An aspartate in a loop of the target, a bacterial alkyl hydroperoxide reductase, stood out in this site, ringed by light-chain residues of an antibody Fv. Every structure and binding effect described here was computed by a predictive model, and none was measured.

Target sequence: MKLTLQLAAVYNLIWGAWVVLFPNHFFELVGMEPLNHPMVWQGMGMVIGVYGLGYWWASYNPLKHWPIVAVGFLGKIFGPIGFLFNYLQDIVPFEFIYTLVTNDFIWWIPFFLILKKVHTDYKWQLR

Starting Fv: VH: EVQLVQSGAEVKKPGSSVKVSCKASGGTFSDYVISWVRQAPGQGLEWMGVIRPLYGTTNYAQKFQGRVTITADESTSTAYMELSSLRSEDTAVYYCARPLSPGAPYGALEYWGQGTLVTVSS VL: NFMLTQPHSVSESPGKTVTISCTRSSGKIANNYVQWYQQRPGSAPTTVIYDNSKRPSGVPDRFSGSIDSSSNSASLTISGLKTEDEADYYCQSGSYTRRIMVFGGGTKLTVL

The predicted pose of the binder on its target:
Amino acid sequence: MKLTLQLAAVYNLIWGAWVVLFPNHFFELVGMEPLNHPMVWQGMGMVIGVYGLGYWWASYNPLKHWPIVAVGFLGKIFGPIGFLFNYLQDIVPFEFIYTLVTNDFIWWIPFFLILKKVHTDYKWQLR
Amino acid sequence: EVQLVQSGAEVKKPGSSVKVSCKASGGTFSDYVISWVRQAPGQGLEWMGVIRPLYGTTNYAQKFQGRVTITADESTSTAYMELSSLRSEDTAVYYCARPLSPGAPYGALEYWGQGTLVTVSS
Amino acid sequence: NFMLTQPHSVSESPGKTVTISCTRSSGKIANNYVQWYQQRPGSAPTTVIYDNSKRPSGVPDRFSGSIDSSSNSASLTISGLKTEDEADYYCQSGSYTRRIMVFGGGTKLTVL
Repeated sequence: MKLTLQLAAVYNLIWGAWVVLFPNHFFELVGMEPLNHPMVWQGMGMVIGVYGLGYWWASYNPLKHWPIVAVGFLGKIFGPIGFLFNYLQDIVPFEFIYTLVTNDFIWWIPFFLILKKVHTDYKWQLR
Repeated sequence: EVQLVQSGAEVKKPGSSVKVSCKASGGTFSDYVISWVRQAPGQGLEWMGVIRPLYGTTNYAQKFQGRVTITADESTSTAYMELSSLRSEDTAVYYCARPLSPGAPYGALEYWGQGTLVTVSS
Repeated sequence: NFMLTQPHSVSESPGKTVTISCTRSSGKIANNYVQWYQQRPGSAPTTVIYDNSKRPSGVPDRFSGSIDSSSNSASLTISGLKTEDEADYYCQSGSYTRRIMVFGGGTKLTVL
């Protein structure tokens, strides 16, 4: 549990920094027009990066801090759903899936196992 | 300023191939895709394909799949379009064009070459 | 794949306003940017509208672009028509999933 959240934290910080410092780079990579307002994308990078601090802090007591893990997991589920919806409408290219692999897909099983343990051993307590 | 300069007009026989060059100047060549668009006499614009020079990847219109090859040479900042098995209906002006934004293969084409007339006749 | 359908020709008097339509046959026109090009005889096309409604520098503000999602069409509107606006006009869009760029059939604008 601790190693998973610490790795997710480092990944989010690195990914967020990349987006903030190089806001057009992602769109060039996947073959899209950059946003008219790149500060919107940079804002998303900042939010995702800062959420990495949440994973880092939660890594020291994942059962107690289960809401941080649960909200993160929901984001990793809804991200690919949002991609599929936009891809089927021809709004984004298929290459957009590359960021979903590293942001979302590889984290599904580890995050699920943490939340399964929260269910069995912690019963979703908020104290 | 960005300029796209194409090779000169060509006269070809049916069954042969033509290779049109497009030299880019004024800016970073590898960051921008190059599209090829043709126009038969009295007809509209027809997209042929695109290359991303940085990755060497291409996409071709279905009509030209198997006959068109688009390449790029980063060292000379030059893109090439080769059309094989030429027919009389391939007589057209061939344009290279570059988009406004890097990495955007199907978006606005801001810079156009002067055009290259390819005439296919016996 | 999809088609972009334009009227074959339009005409109008100097000083008046003309609208050229561009209707997409499949998929939503609003989901991909539409460009408009002007081409005078013997010349390469030049961009007059990009990204649905934006003008490149040097293009007069009497050129405007719009999207109508209900009719699945784009429109180029030229107000205050001048004789120099007489040209062929092409709409263009693309598709990420089909990996293609598509031009409309073109519209010849005649200014009386």

Residues are numbered sequentially along each chain, not by an antibody scheme. The aspartate, target Asp90, lay in a stretch from Tyr87 to Glu95 that faced the light chain, while the heavy chain met the target between Glu28 and Pro34. Each mutant was made from the running best, initially the starting Fv, and compared with it.

## Light-chain T97R

T97R in CDR-L3 was predicted to bind more tightly and became the running best. Threonine had rested against target Tyr87 and Asp90, with a side-chain hydrogen bond to the latter. Arginine gave up that bond but kept the Tyr87 contact and its own backbone bond to Asp90. It also reached target Leu88 and hydrogen-bonded to its backbone, suggesting that the longer side chain engaged more of this surface.

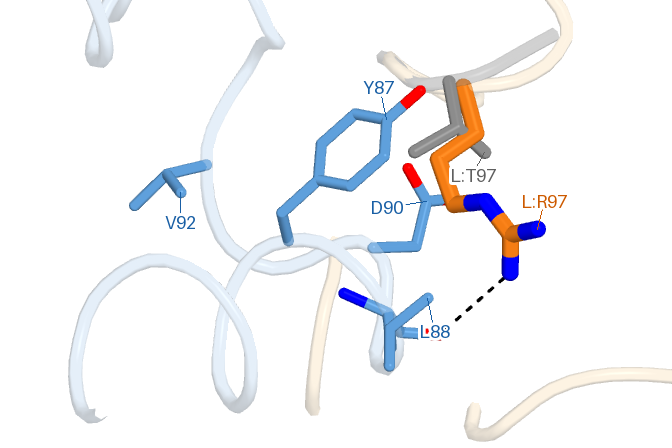
Light-chain T97R, with the old side chain gray, the new one orange, and target Tyr87, Leu88, Asp90 and Val92 blue. Throughout, dashed lines are the polar contacts of just the one model drawn; only those that persist from model to model count as bonds in the text.

## Light-chain R99E

Predicted binding weakened with R99E in CDR-L3, so arginine stayed. Its salt bridge to target Glu95 gave way to a close pairing of negative charges, which probably repelled each other.

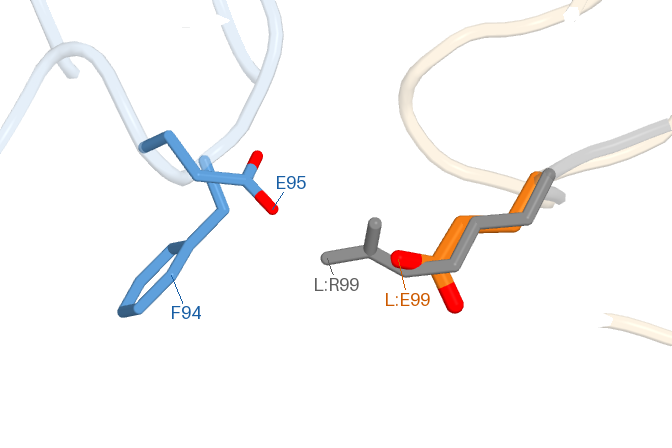
Light-chain R99E with target Phe94 and Glu95.

## Light-chain K28N

K28N in CDR-L1 left predicted binding about the same and was not adopted. Lysine had only grazed target Gln89, and asparagine made no lasting contact, so there was apparently little to lose.

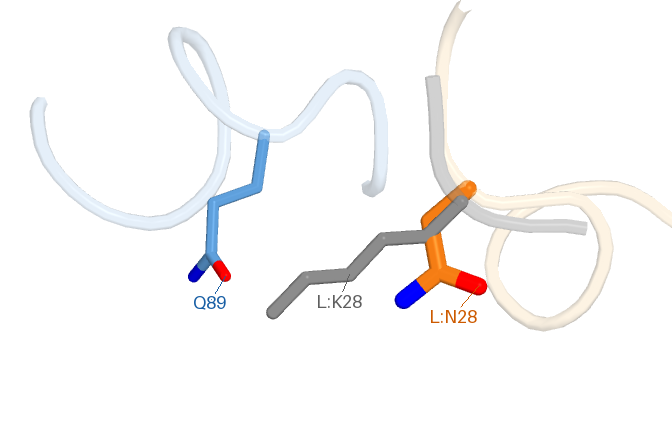
Light-chain K28N with target Gln89.

## Light-chain S95N

The CDR-L3 mutant S95N was predicted to bind far more weakly and was discarded. Serine had hydrogen-bonded to target Asp90. The mutant could not be placed reliably on the target, leaving its contacts unknown, but the larger amide may not have fitted where the hydroxyl sat.

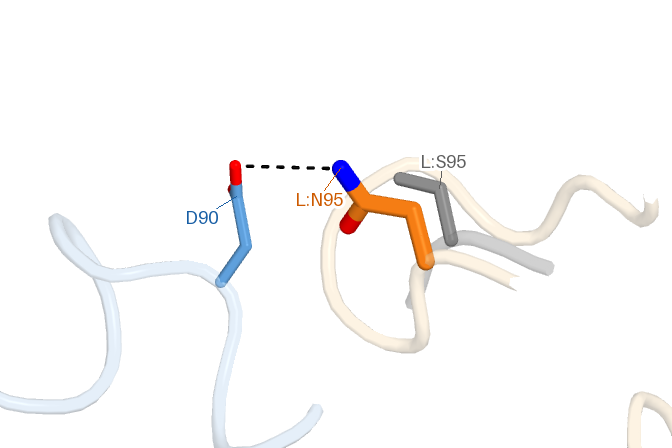
Light-chain S95N with target Asp90.

## Light-chain R99M

With R99M, the Fv was predicted to bind more weakly, and the running best stood. Methionine lost the salt bridge to target Glu95 and found no stable partner. Heavy-chain Arg52 paired with Glu95 instead, and heavy-chain Tyr55 contacted target Leu29 and bonded to its backbone, without making up the loss. Removing the positive charge thus seemed costly even without adding repulsion.

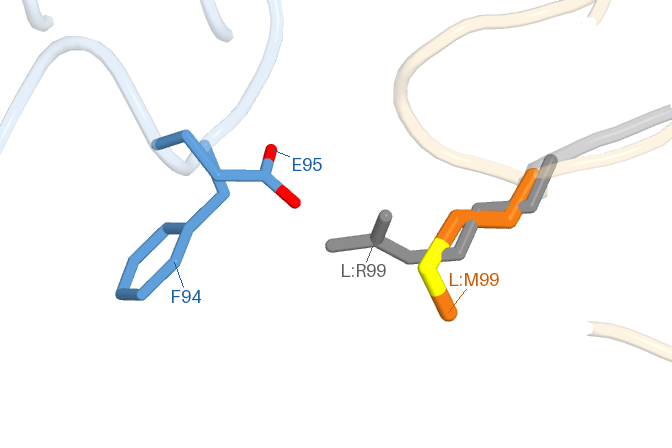
Light-chain R99M with target Phe94 and Glu95.

## Heavy-chain S101D

Much weaker binding was predicted for S101D in CDR-H3, which was dropped. Serine had lain against target Pro34, whereas aspartate only brushed Glu33 and Pro34. Heavy-chain Pro102 also lost contact with target Glu28, and light-chain Asp51 came close to target Glu33. Another carboxylate probably suited this acidic neighbourhood poorly.

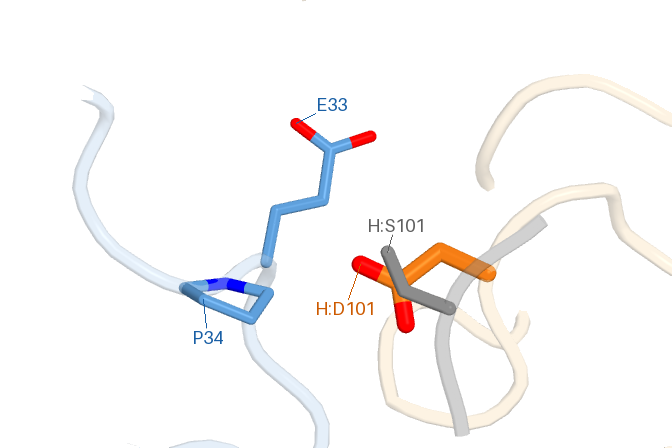
Heavy-chain S101D with target Glu33 and Pro34.

## Light-chain N32Y

N32Y in CDR-L1 was predicted to bind far more weakly and was set aside. Asparagine had hydrogen-bonded to the backbone of target Asp90. No dependable arrangement of the complex emerged with tyrosine, so crowding by its ring remained only a plausible explanation.

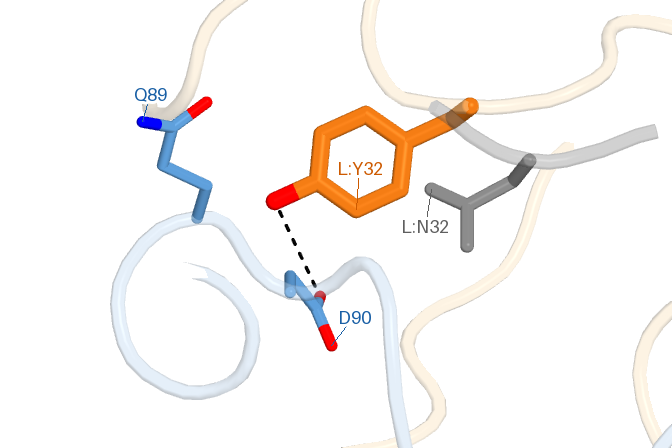
Light-chain N32Y with target Gln89 and Asp90.

## Light-chain R99D

R99D sharply weakened predicted binding, and arginine was again retained. Aspartate lost the salt bridge to target Glu95 and held no persistent contact. All three replacements pointed to a preference for positive charge here, although the contacts did not explain why aspartate fared worst.

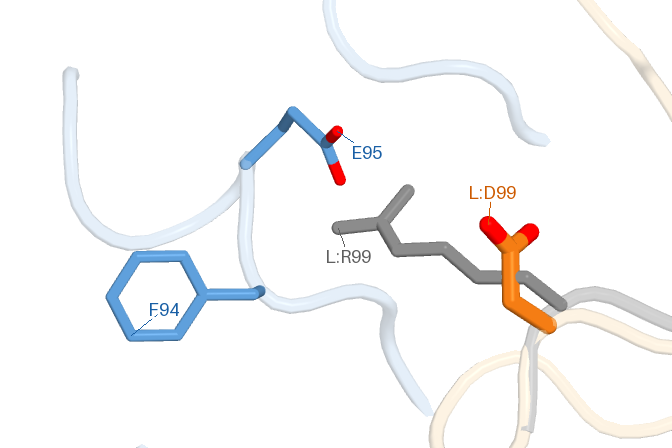
Light-chain R99D with target Phe94 and Glu95.

## Heavy-chain A104P

The CDR-H3 mutant A104P was predicted to bind about as tightly as the running best and was not kept. Proline preserved alanine's contact with target Glu33 and added one with Met32. Light-chain Asp51, however, approached the like-charged target Glu33, perhaps offsetting any gain.

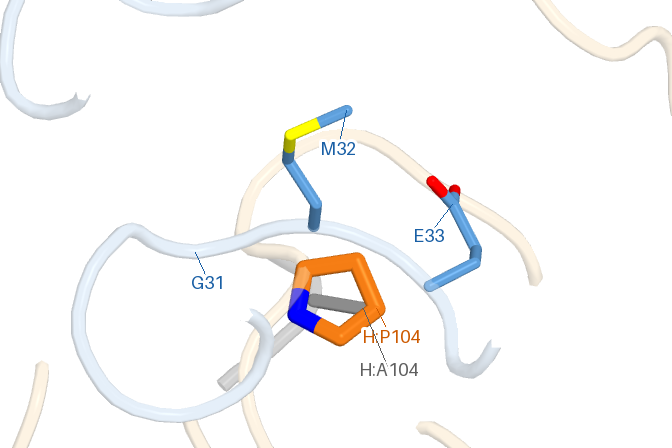
Heavy-chain A104P with target Gly31, Met32 and Glu33.

## Heavy-chain P105T

Tighter binding was predicted for P105T in CDR-H3, which joined light-chain T97R in the running best. Proline had simply leaned on target Gly31, while threonine formed a backbone-to-backbone hydrogen bond with it. Proline lacks an amide hydrogen and restricts the main chain, so the benefit may have come more from removing it than from threonine's side chain.

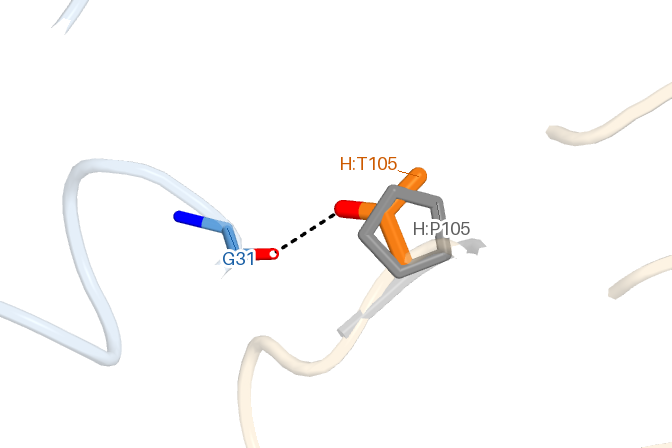
Heavy-chain P105T with target Gly31.

## Heavy-chain G103Y

G103Y in CDR-H3 was predicted to bind much more weakly and was rejected. Glycine had lightly touched target Glu28, Gly31 and Met32. Tyrosine settled against Glu28, but heavy-chain Ser101 lost its contact with target Pro34, and heavy-chain Thr105 its bond to target Gly31. The ring probably displaced the loop.

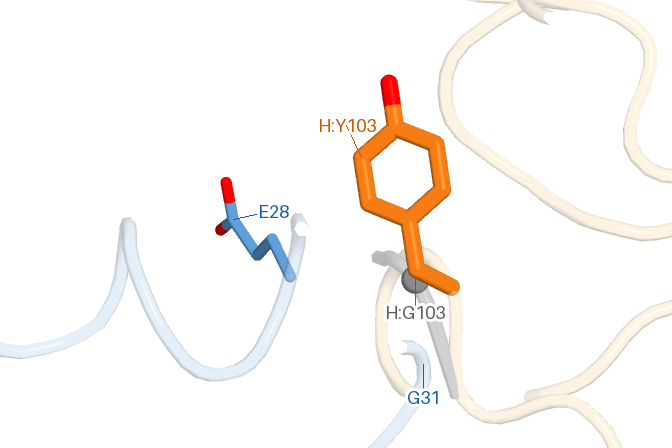
Heavy-chain G103Y with target Glu28 and Gly31.

## Light-chain N31V

The N31V substitution in CDR-L1 weakened predicted binding and went no further. Asparagine had bonded to the backbone of target Gln89 and contacted Ile91. Valine, whose side chain cannot hydrogen-bond, merely skimmed Gln89 and Asp90. A new backbone bond between heavy-chain Gly103 and target Met32 apparently did not compensate.

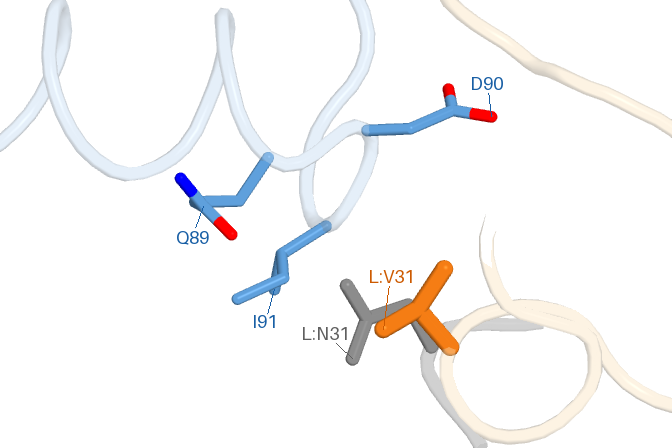
Light-chain N31V with target Gln89, Asp90 and Ile91.

## Light-chain N31H

Predicted binding was essentially unchanged by N31H, so asparagine stayed. Histidine kept the bond to the target Gln89 backbone and the Ile91 contact, and also lay against Gln89. Together with the valine result, this suggested that the position favored a hydrogen-bonding side chain.

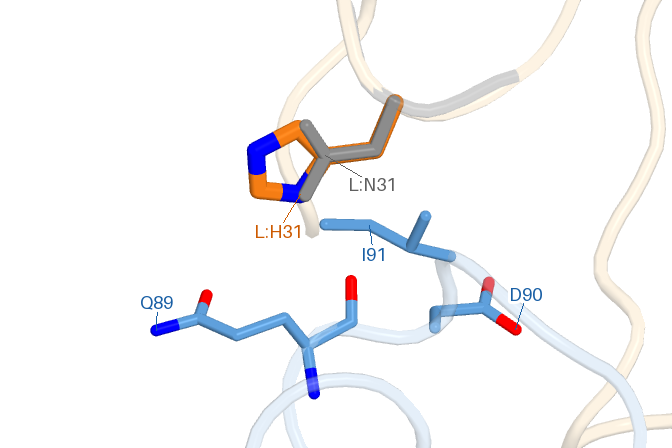
Light-chain N31H with target Gln89, Asp90 and Ile91.

## Light-chain Y96F

Y96F in CDR-L3 made no appreciable difference to predicted binding and was not carried forward. Both rings nestled among target Met32, Ile91, Val92 and Pro93, and the backbone bond to Asp90 persisted, so the hydroxyl seemed dispensable. Elsewhere, a backbone bond between heavy-chain Gly103 and target Met32 replaced that between heavy-chain Thr105 and target Gly31.

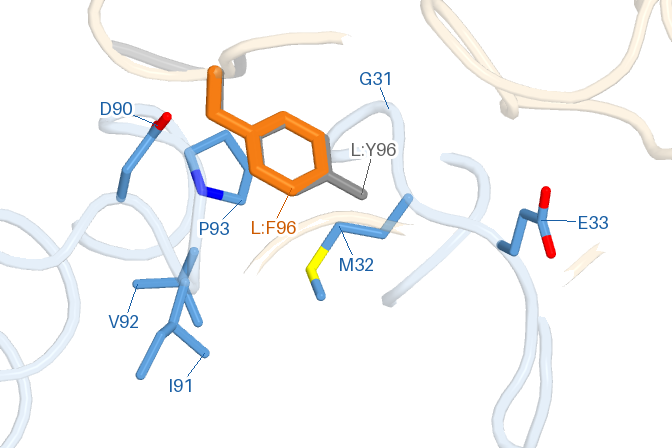
Light-chain Y96F with target residues including Met32, Asp90, Ile91, Val92 and Pro93.

## Heavy-chain G103N

The G103N mutant was predicted to bind far more weakly, leaving glycine in place. Where glycine had made only glancing contacts, asparagine pressed against target Glu28 and Gly31 and bonded to the Glu28 backbone. Yet heavy-chain Ser101, Pro102 and Thr105 lost their respective interactions with target Pro34, Glu28 and Gly31. As with tyrosine, a side chain here appeared to gain contacts at its neighbours' expense.

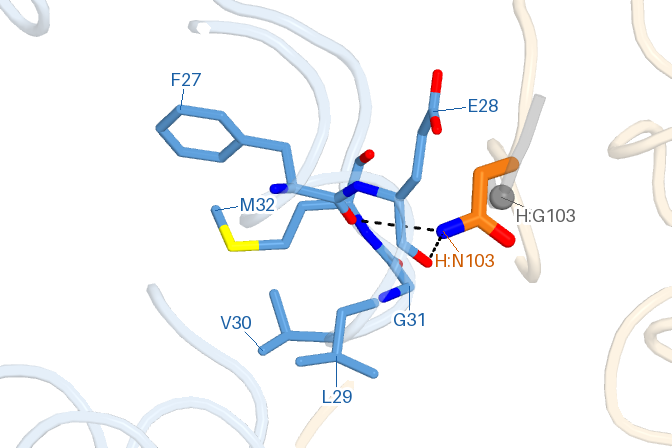
Heavy-chain G103N with target Phe27 through Met32.

## Light-chain Y33H

With Y33H in CDR-L1, predicted binding stayed about level, and tyrosine was retained. Histidine lay against target Glu33 as tyrosine had and added a hydrogen bond to it. That bond may have done little more than replace bonds to water.

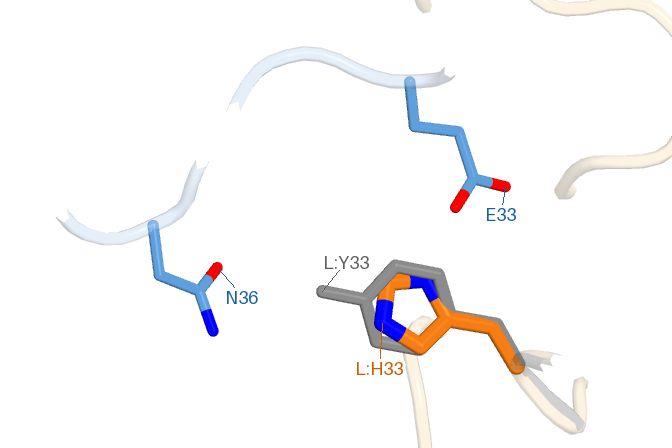
Light-chain Y33H with target Glu33 and Asn36.

## Light-chain G94H

G94H in CDR-L3 was predicted to bind more tightly and entered the running best. Glycine and histidine both made only marginal contact with target Asp90, so the contacts did not explain the gain.

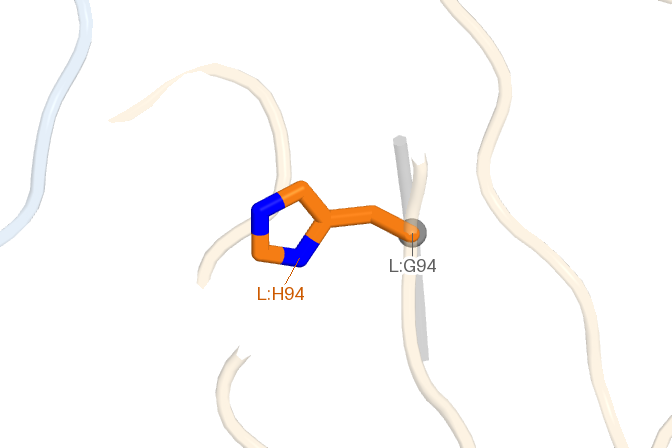
Light-chain G94H, with no target residue near enough to be drawn.

## The resulting Fv

The best design overall combined heavy-chain P105T with light-chain G94H+T97R. It was predicted to bind far more tightly than the starting Fv, and its interface was modelled with confidence.

Final Fv: VH: EVQLVQSGAEVKKPGSSVKVSCKASGGTFSDYVISWVRQAPGQGLEWMGVIRPLYGTTNYAQKFQGRVTITADESTSTAYMELSSLRSEDTAVYYCARPLSPGATYGALEYWGQGTLVTVSS VL: NFMLTQPHSVSESPGKTVTISCTRSSGKIANNYVQWYQQRPGSAPTTVIYDNSKRPSGVPDRFSGSIDSSSNSASLTISGLKTEDEADYYCQSHSYRRRIMVFGGGTKLTVL

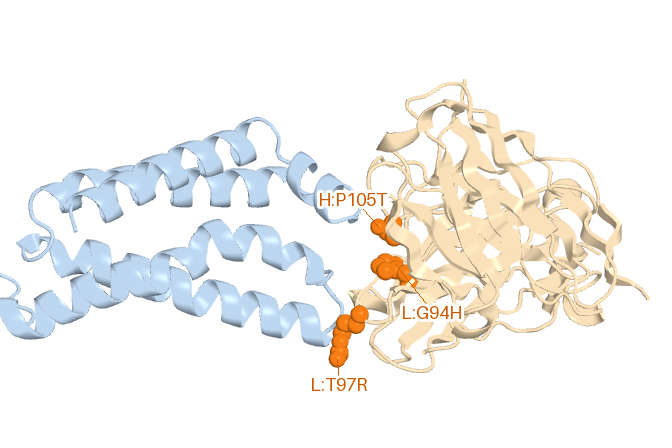
The final complex, with the target pale blue, the Fv pale orange, and the side chains that differ from the start as orange spheres.

## What the predictions favored

Around target Asp90, the predictions favored compact hydrogen-bonding side chains at light-chain Asn32 and Ser95, with asparagine or histidine at light-chain position 31. Either tyrosine or phenylalanine at light-chain position 96 covered the adjoining hydrophobic patch. Arginine was preferred at light-chain positions 97 and 99, reaching the target's Leu88 backbone and Glu95, respectively. Light-chain His94 helped for reasons that remained unclear. Along target Glu28 to Pro34, the preferred heavy-chain loop had a neutral Ser101, a Gly103 free of any side chain, and a Thr105 whose backbone could bond to target Gly31.

The predictions argued against acidic residues at heavy-chain position 101 or light-chain position 99, against losing the positive charge at the latter, and against valine at light-chain position 31. They also disfavored the larger residues tried at light-chain positions 32 and 95 and at heavy-chain position 103, where new local contacts came at the cost of others along the loop.